Side-chain replacements in a minibinder against a DUF1488 domain-containing protein

The target is a DUF1488 domain-containing protein: MGRIKLTFDWANARAKDGALWIDCHDGSNIVAKISQDTMNAAIKGASSDLIDHERGRRQWLETAIRRRYIATRASGGATKRRPDHVEVLIVGKEDFA

The starting binder, our first reference: DSERALKEILEIIIFILMIILRKLKKILENLAGSASSSSGSGAAAAIASFIQRLIQKIWMIIFQLIVFVDRLDARQKSEEEDEDDDD

Predicted structure:
């Protein structure tokens, strides 16, 4: 299978409200939210080598966001916390398989 | 070159904080095992609550550092693409 065309804009990433917020694009604006609790649960299963380098850490987070993106599209559900018509993807620990 | 040195320093700080997090989580696992099996002590529960709050604060620091490092990477990548001049 080919890779989904979900791009990430780390230049606008934010640490706010106990979560990491990452801007994404698939032709429309998306924001991924990864909470402290999600990260804390996910790190238990992740290799320290993935976290120690920014490239591996970035790929690890992006892979989880892509899994949530696919799951949301498969269920037909979407989150819309943002009144500015930005889709919000709430990443869970299950997305870090 | 000073941005690259800053990025390297911040990555070392993130690495150290991750080690501290792993140690704190191990302490929590040991306290949870003690509290569930033999402890009726409020002291163990209070310590566990304190460590959980500390872990939350450390995660927020790590998140801020990750954001800052990744913003530096994004700017460096953009500059590299702009360097593709005809000259």
């Amino acid at each position: 299978m080919g890779r989904i065309k979900l791009t990430f804009d780390w230049a606008n990433a934010r640490a706010k409200d106990g979560a990491l917020w990452i801007d994404c694009h698939d032709g429309s604006n998306i924001v991924a939210k990864i909470s402290q609790d999600t990260m804390n649960a996910a790190i238990k299963g992740a290799s320290s080598d993935l976290i120690d380098h920014e490239r591996g850490r970035r790929q690890w987070l992006e892979t989880a966001i892509r899994r949530r993106y696919i799951a949301t599209r498969a269920s037909g559900g979407a989150t819309k916390r943002r009144p500015d018509h930005v889709e919000v993807l709430i990443v869970g620990k299950e997305d870090f398989a | 070159d000073s941005e690259r040195a800053l990025k390297e320093i911040l990555e070392i700080i993130i690495f150290i904080l991750m080690i501290i997090l792993r140690k704190l989580k191990k302490i929590l696992e040991n306290l949870a095992g003690s509290a569930s099996s033999s402890s009726g002590s409020g002291a163990a529960a209070a310590i566990a609550s304190f460590i959980q709050r500390l872990i939350q604060k450390i995660w927020m620091i790590i998140f801020q550092l990750i954001v800052f490092v990744d913003r530096l990477d994004a700017r460096q990548k953009s500059e590299e693409e702009d360097e593709d001049d005809d000259d």

All structures and binding outcomes here come from computation, and none has been measured.

1. The first candidate combines I14->D and M60->Y. Binder I14, in helix 1, rests on target R57, and M60, in helix 2, on target A15 and G18. Compared with the reference, the pair produces far looser predicted binding. No reliable complex emerges. Lost nonpolar contact or an oversized ring could be responsible, and the two cannot be separated here.

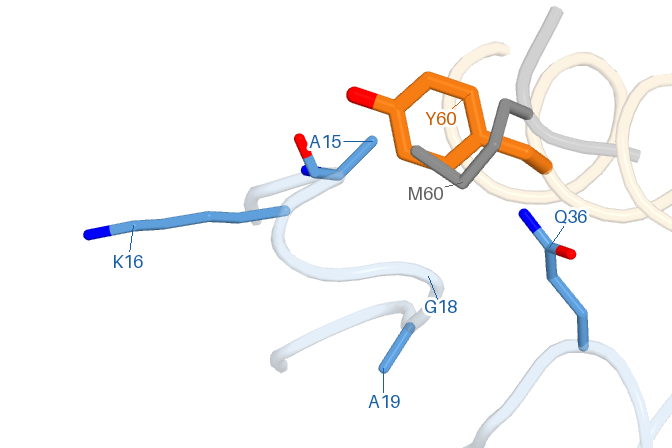
M60->Y overlaid on the reference pose near target A15, G18 and Q36, with the old side chain gray, the new one orange and target residues blue. In every panel, a dashed line is a polar contact in that particular model; the text counts only contacts that most of the models share.

2. Binder V67, in helix 2, lies against target A13 and R14. If you make V67->Y, predicted binding goes down sharply. The binder can no longer be placed with confidence, probably because a site that fits valine has no room for tyrosine.

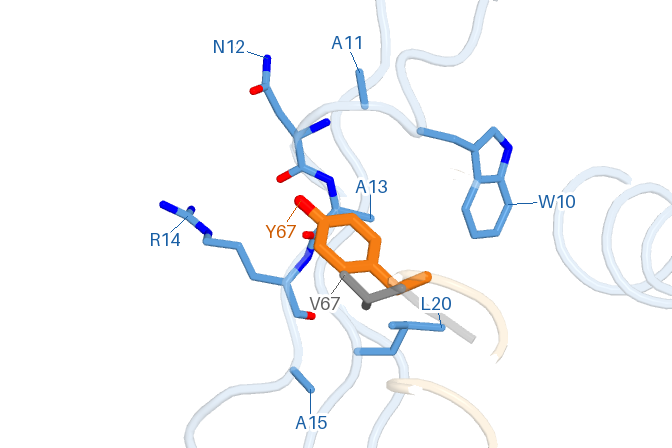
V67->Y overlaid on the reference pose near target W10, A13 and R14.

3. What is modeled next is F63->Y, at a helix 2 ring nestled among target A19, L20, S35, Q36 and M39. It appears to impair binding. The bound arrangement is uncertain, but a largely nonpolar pocket plausibly offers the added hydroxyl neither space nor a hydrogen-bond partner.

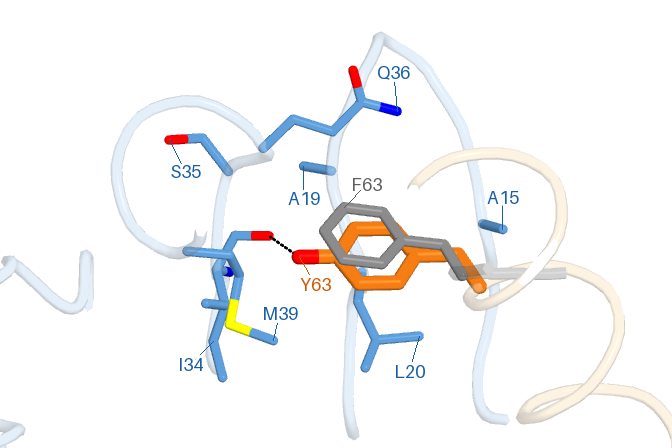
F63->Y among target A19, L20, S35, Q36 and M39.

4. Q56->L replaces a helix 2 glutamine that leans on target Q36. The variant's predicted grip loosens greatly. There is no trustworthy complex to inspect, though a polar amide may suit this neighbor better than a branched hydrocarbon does.

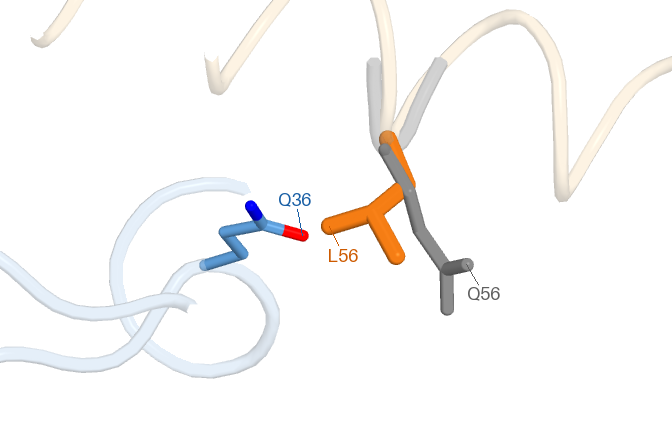
Q56->L overlaid on the reference pose beside target Q36.

5. D73->N neutralizes a helix 2 aspartate that forms a salt bridge with target R58 but sits near the like-charged target E54. This form is predicted to perform on a par with the reference. N73 hydrogen-bonds to E54, while binder M18 leaves target I51. Losing an attraction and a repulsion together may roughly cancel.

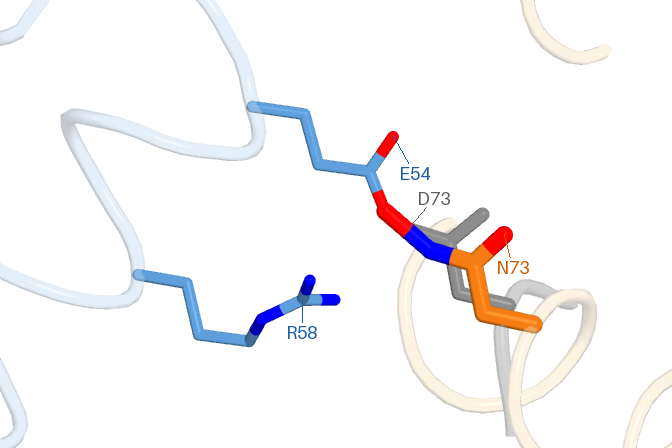
D73->N with target E54 and R58.

6. I14->Q changes the helix 1 residue resting on target R57. Relative to the reference, it produces much looser computed binding. The model finds no dependable placement. Arginine has a hydrocarbon stem beneath its charged tip, and isoleucine probably covers it better than a polar residue can. That reading also fits candidate 1.

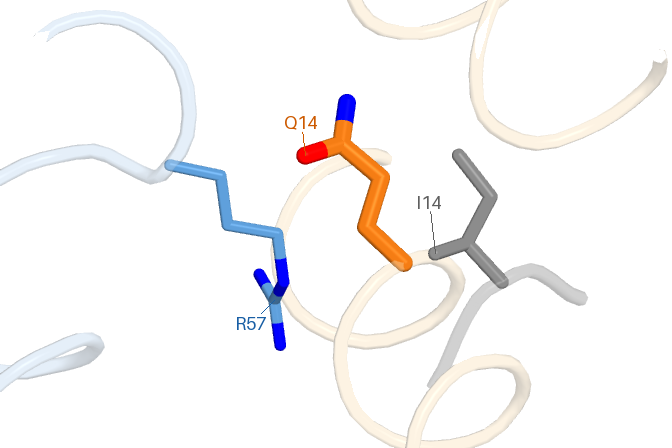
I14->Q beside target R57.

7. In helix 1, binder E11 pairs with target R57 while lying against the like-charged target E54, and binder E29 pairs with target K44. If you make E11->N and E29->S, predicted binding stays put. N11 hydrogen-bonds to E54 and R57, and S29 has no lasting partner. The new bonds and reduced repulsion may offset the lost salt bridges.

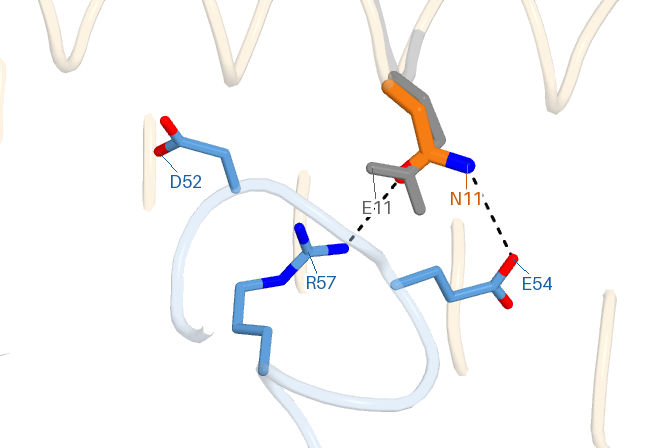
E11->N near target D52, E54 and R57.

8. This candidate models W59->I with V67->A, both in helix 2. W59 spreads over target Q36, M39, N40 and I43 and hydrogen-bonds to N40, while V67 meets target A13 and R14. The pair appears to impair binding severely. No convincing complex forms. Both replacements remove bulk and may leave gaps, but neither can be singled out.

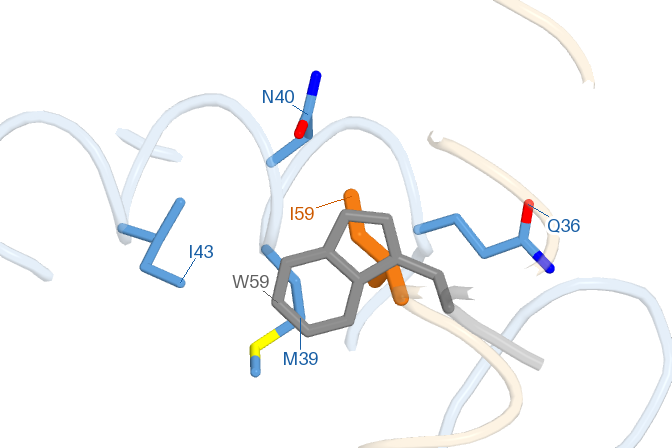
W59->I overlaid on the reference pose near target Q36, M39, N40 and I43.

9. I66->Q alters a helix 2 isoleucine that presses against target R57. The modeled grip loosens drastically. The new contacts cannot be read reliably, but as at binder position 14, the likely lesson is that R57 favors nonpolar cover along its stem.

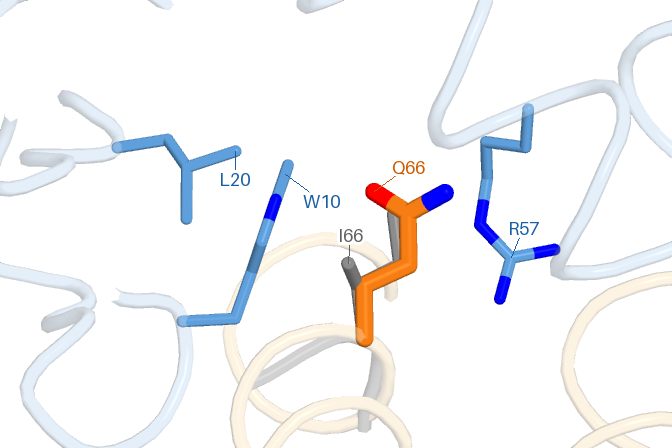
I66->Q overlaid on the reference pose near target W10, L20 and R57.

10. K25->N shortens a helix 1 residue that lies on target N40 and hydrogen-bonds to its backbone. This form is predicted to perform far better than the reference, and takes its place. N25 hydrogen-bonds to N40 and rests against target K44. Binder F15 gains contact with target I51, binder R22 bonds to the backbone of target A46, and binder M60 leaves target A15 and G18. A short, neutral amide probably sits beside K44 more comfortably than another positive charge.

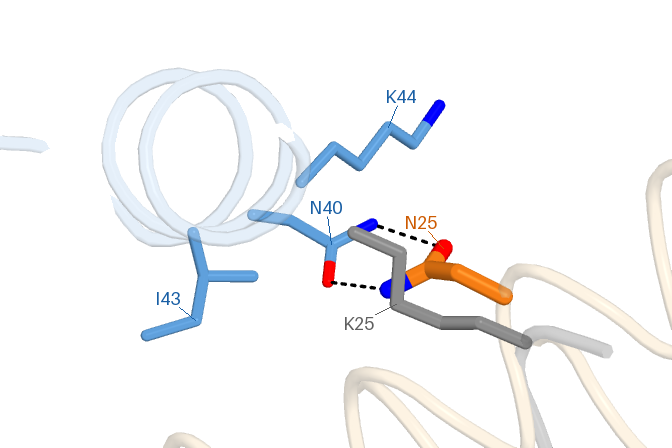
K25->N with target N40, I43 and K44.

11. With N25 carried forward, E29->D and D73->E resize the binder acids that pair with target K44 and R58, respectively. They produce predicted binding equivalent to the reference. Both salt bridges survive, presumably because the long, flexible partners adjust to a small change in reach.

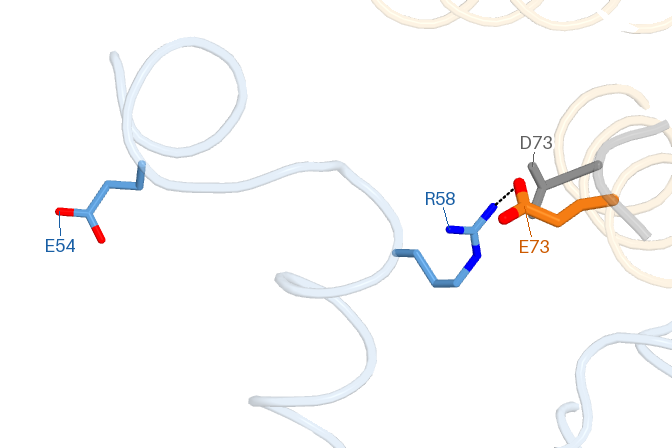
D73->E with target E54 and R58.

12. In helix 1, E11 forms a salt bridge with target R57, and I19 grazes target I51. If you make E11->P and I19->F, computed binding goes down. P11 only brushes target E54 and F19 finds no stable contact, although binder R71 gains a hydrogen bond to the backbone of target A11. Proline removes the salt bridge and may distort the helix, but F19 could share the blame.

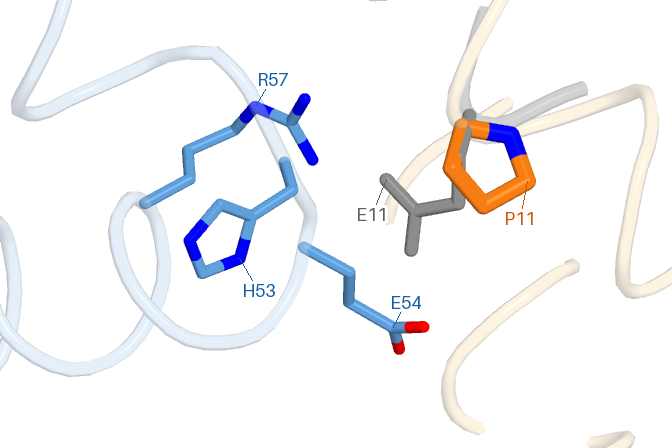
E11->P near target H53, E54 and R57.

13. Here the model tests M60->S, at a binder methionine that now only skims target Q36. Binding appears unaffected. Serine makes the same marginal contact, suggesting that this reference gets little from the larger side chain.

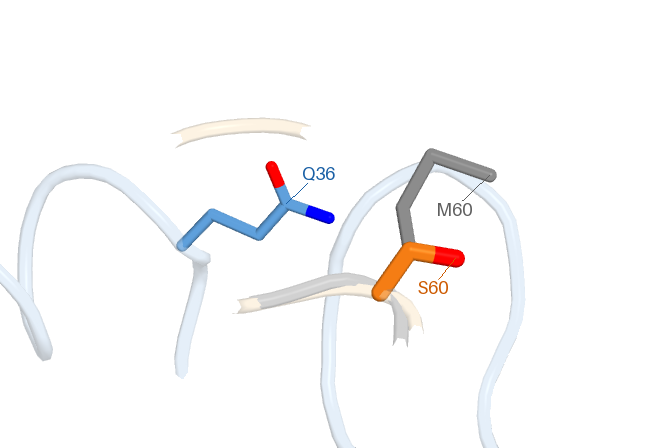
M60->S beside target Q36.

14. K7->V and F15->K both fall in helix 1, where K7 now has no regular target partner and F15 lies on target I51 and D52. The predicted grip tightens, and this candidate becomes the reference. V7 makes no lasting contact, and K15 lightly touches target I51 and E54. Binder R71 settles against target A11 and bonds to its backbone. Lysine may suit the acidic neighborhood of D52 and E54, but the contacts do not clearly explain the gain, and neither replacement is tested alone.

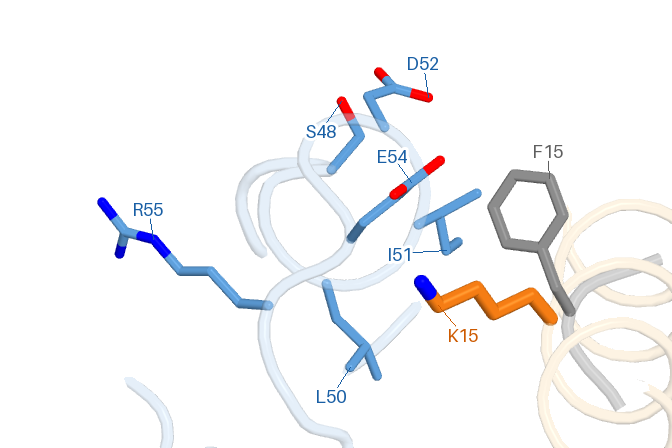
F15->K near target I51, D52 and E54.

15. W59->Q and K77->E are made on the reference carrying V7, K15 and N25. Binder W59 covers target Q36, M39, N40 and I43, and binder K77 sits near the like-charged target R58. This form is predicted to perform worse than the reference. Q59 touches Q36 and N40 and bonds to the Q36 backbone, but loses M39 and I43, while E77 hardly reaches R58. Binder R22 also leaves I43. Lost nonpolar cover may outweigh any relief of repulsion.

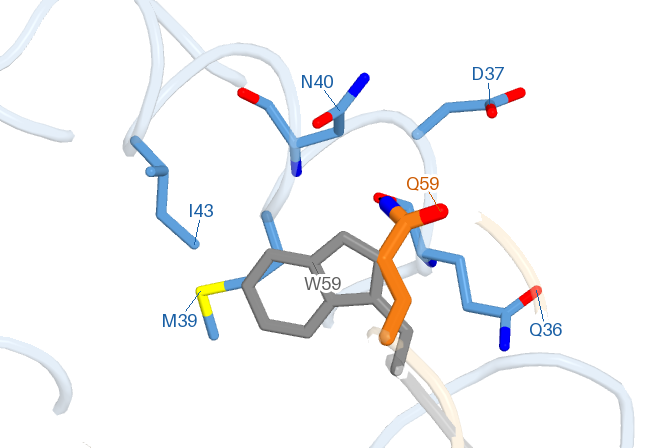
W59->Q with target Q36, D37, M39, N40 and I43.

16. E11->N and R22->H replace the binder's salt-bridge partner for target R57 and a helix 1 arginine lying on target I43. Together they produce looser predicted binding than the reference. N11 hydrogen-bonds to R57, H22 scarcely meets I43, and binder R71 loses its bond to the backbone of target A13. Histidine's shorter reach is a reasonable suspect, since candidate 7 tolerates N11, though in a different background.

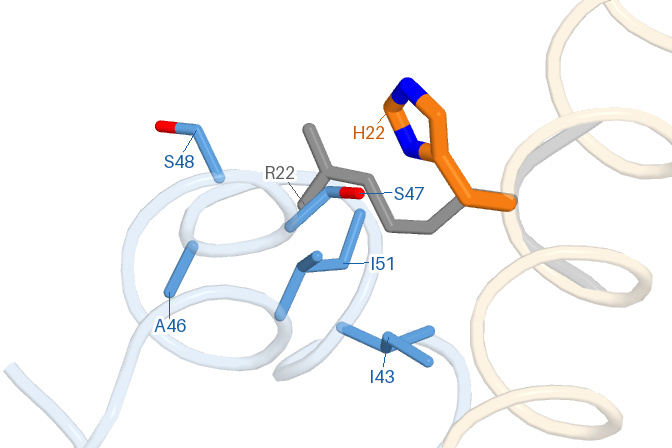
R22->H near target I43, A46 and S47.

17. Binder W59 spans the target helix from Q36 to I43 and hydrogen-bonds to N40. If you make W59->Q alone, predicted binding goes down. Q59 keeps Q36 and M39 but gives up N40 and I43. Gains elsewhere, including binder M18 against target R57 and binder R22 bonding to the backbone of target S47, do not compensate. The broad indole ring probably supplies a surface that glutamine cannot match.

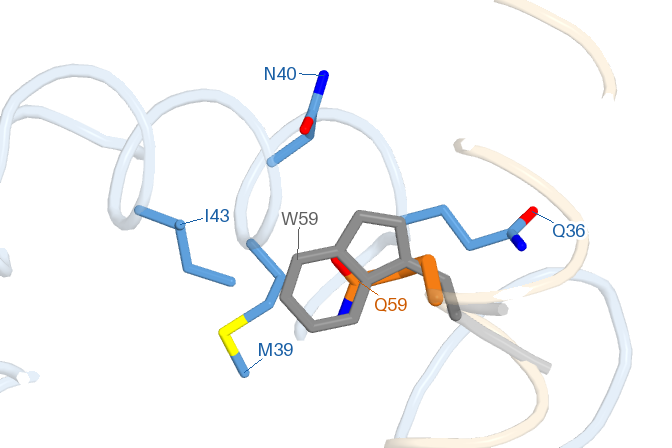
W59->Q with target Q36, M39, N40 and I43.

18. This candidate models A48->I, at a helix 2 position with no persistent target contact, together with W59->Q, at the tryptophan covering that same target helix. The pair appears to impair binding. I48 finds no partner, and Q59 touches target Q36 and N40 but misses M39 and I43. Given candidate 17, losing tryptophan seems sufficient explanation.

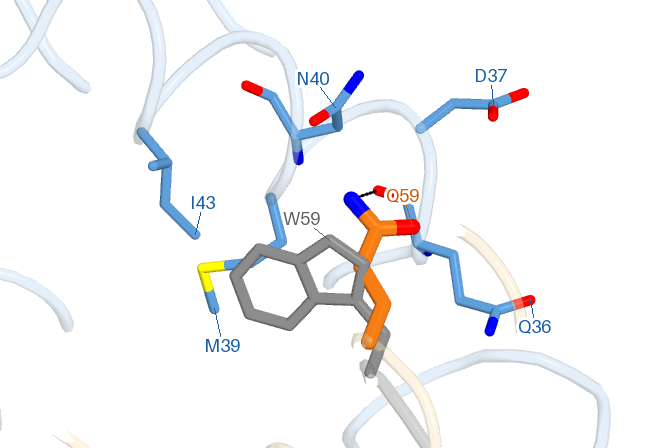
W59->Q beside target Q36, D37, M39, N40 and I43.

19. I66->V trims a binder side chain that now contacts target L20 and R57. This form is expected to perform on a par with the reference, which is kept. V66 retains both contacts, although binder R71 loses its bond to the backbone of target A13. Set beside candidate 9, this suggests that nonpolar character matters more here than exact size.

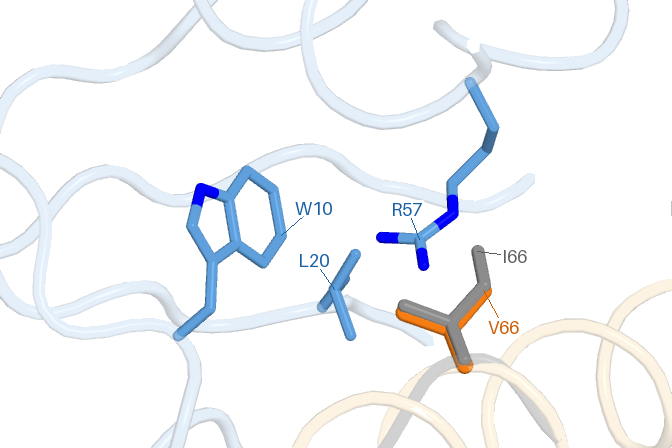
I66->V near target W10, L20 and R57.

The best design overall is candidate 14, which carries K7->V, F15->K and K25->N. It has a confidently modeled interface and is predicted to bind far better than the starting binder.

Its sequence is: DSERALVEILEIIIKILMIILRKLNKILENLAGSASSSSGSGAAAAIASFIQRLIQKIWMIIFQLIVFVDRLDARQKSEEEDEDDDD

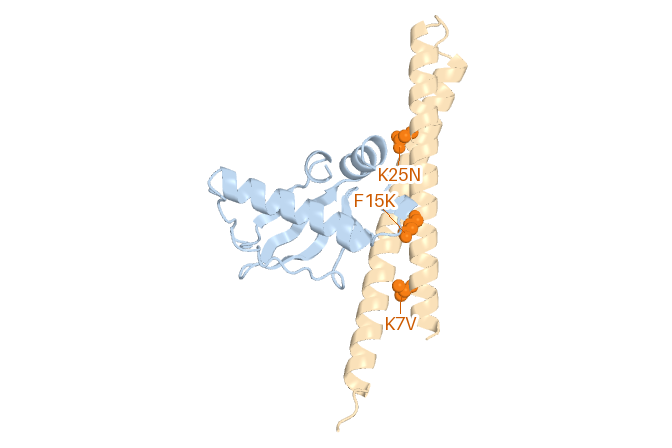
The final complex, with the target pale blue, the binder pale orange and the side chains that differ from the start as orange spheres.

The predictions favor a closely fitted nonpolar core on binder helix 2: tryptophan at 59 across target M39, N40 and I43, phenylalanine at 63 in the pocket by target L20, isoleucine or valine at 66 against target R57, and a compact valine at 67. They also favor keeping binder I14 and Q56. At binder position 25, they prefer a short, neutral hydrogen-bonding residue beside target N40 and K44, and they favor V7 and K15 as a pair.

Around this core, the favored model has binder E11, D70 and D73 pairing with target R57 or R58, binder R22 covering target I43, and binder R71 bonding to the target backbone at A11 and A13. Binder positions 29 and 73 tolerate the polar replacements tried, and position 60 accepts serine. The predictions argue against polar residues at binder positions 14 and 66, tyrosine at 63 or 67, leucine at 56, a smaller side chain at 59 and, less certainly, proline at 11 or histidine at 22.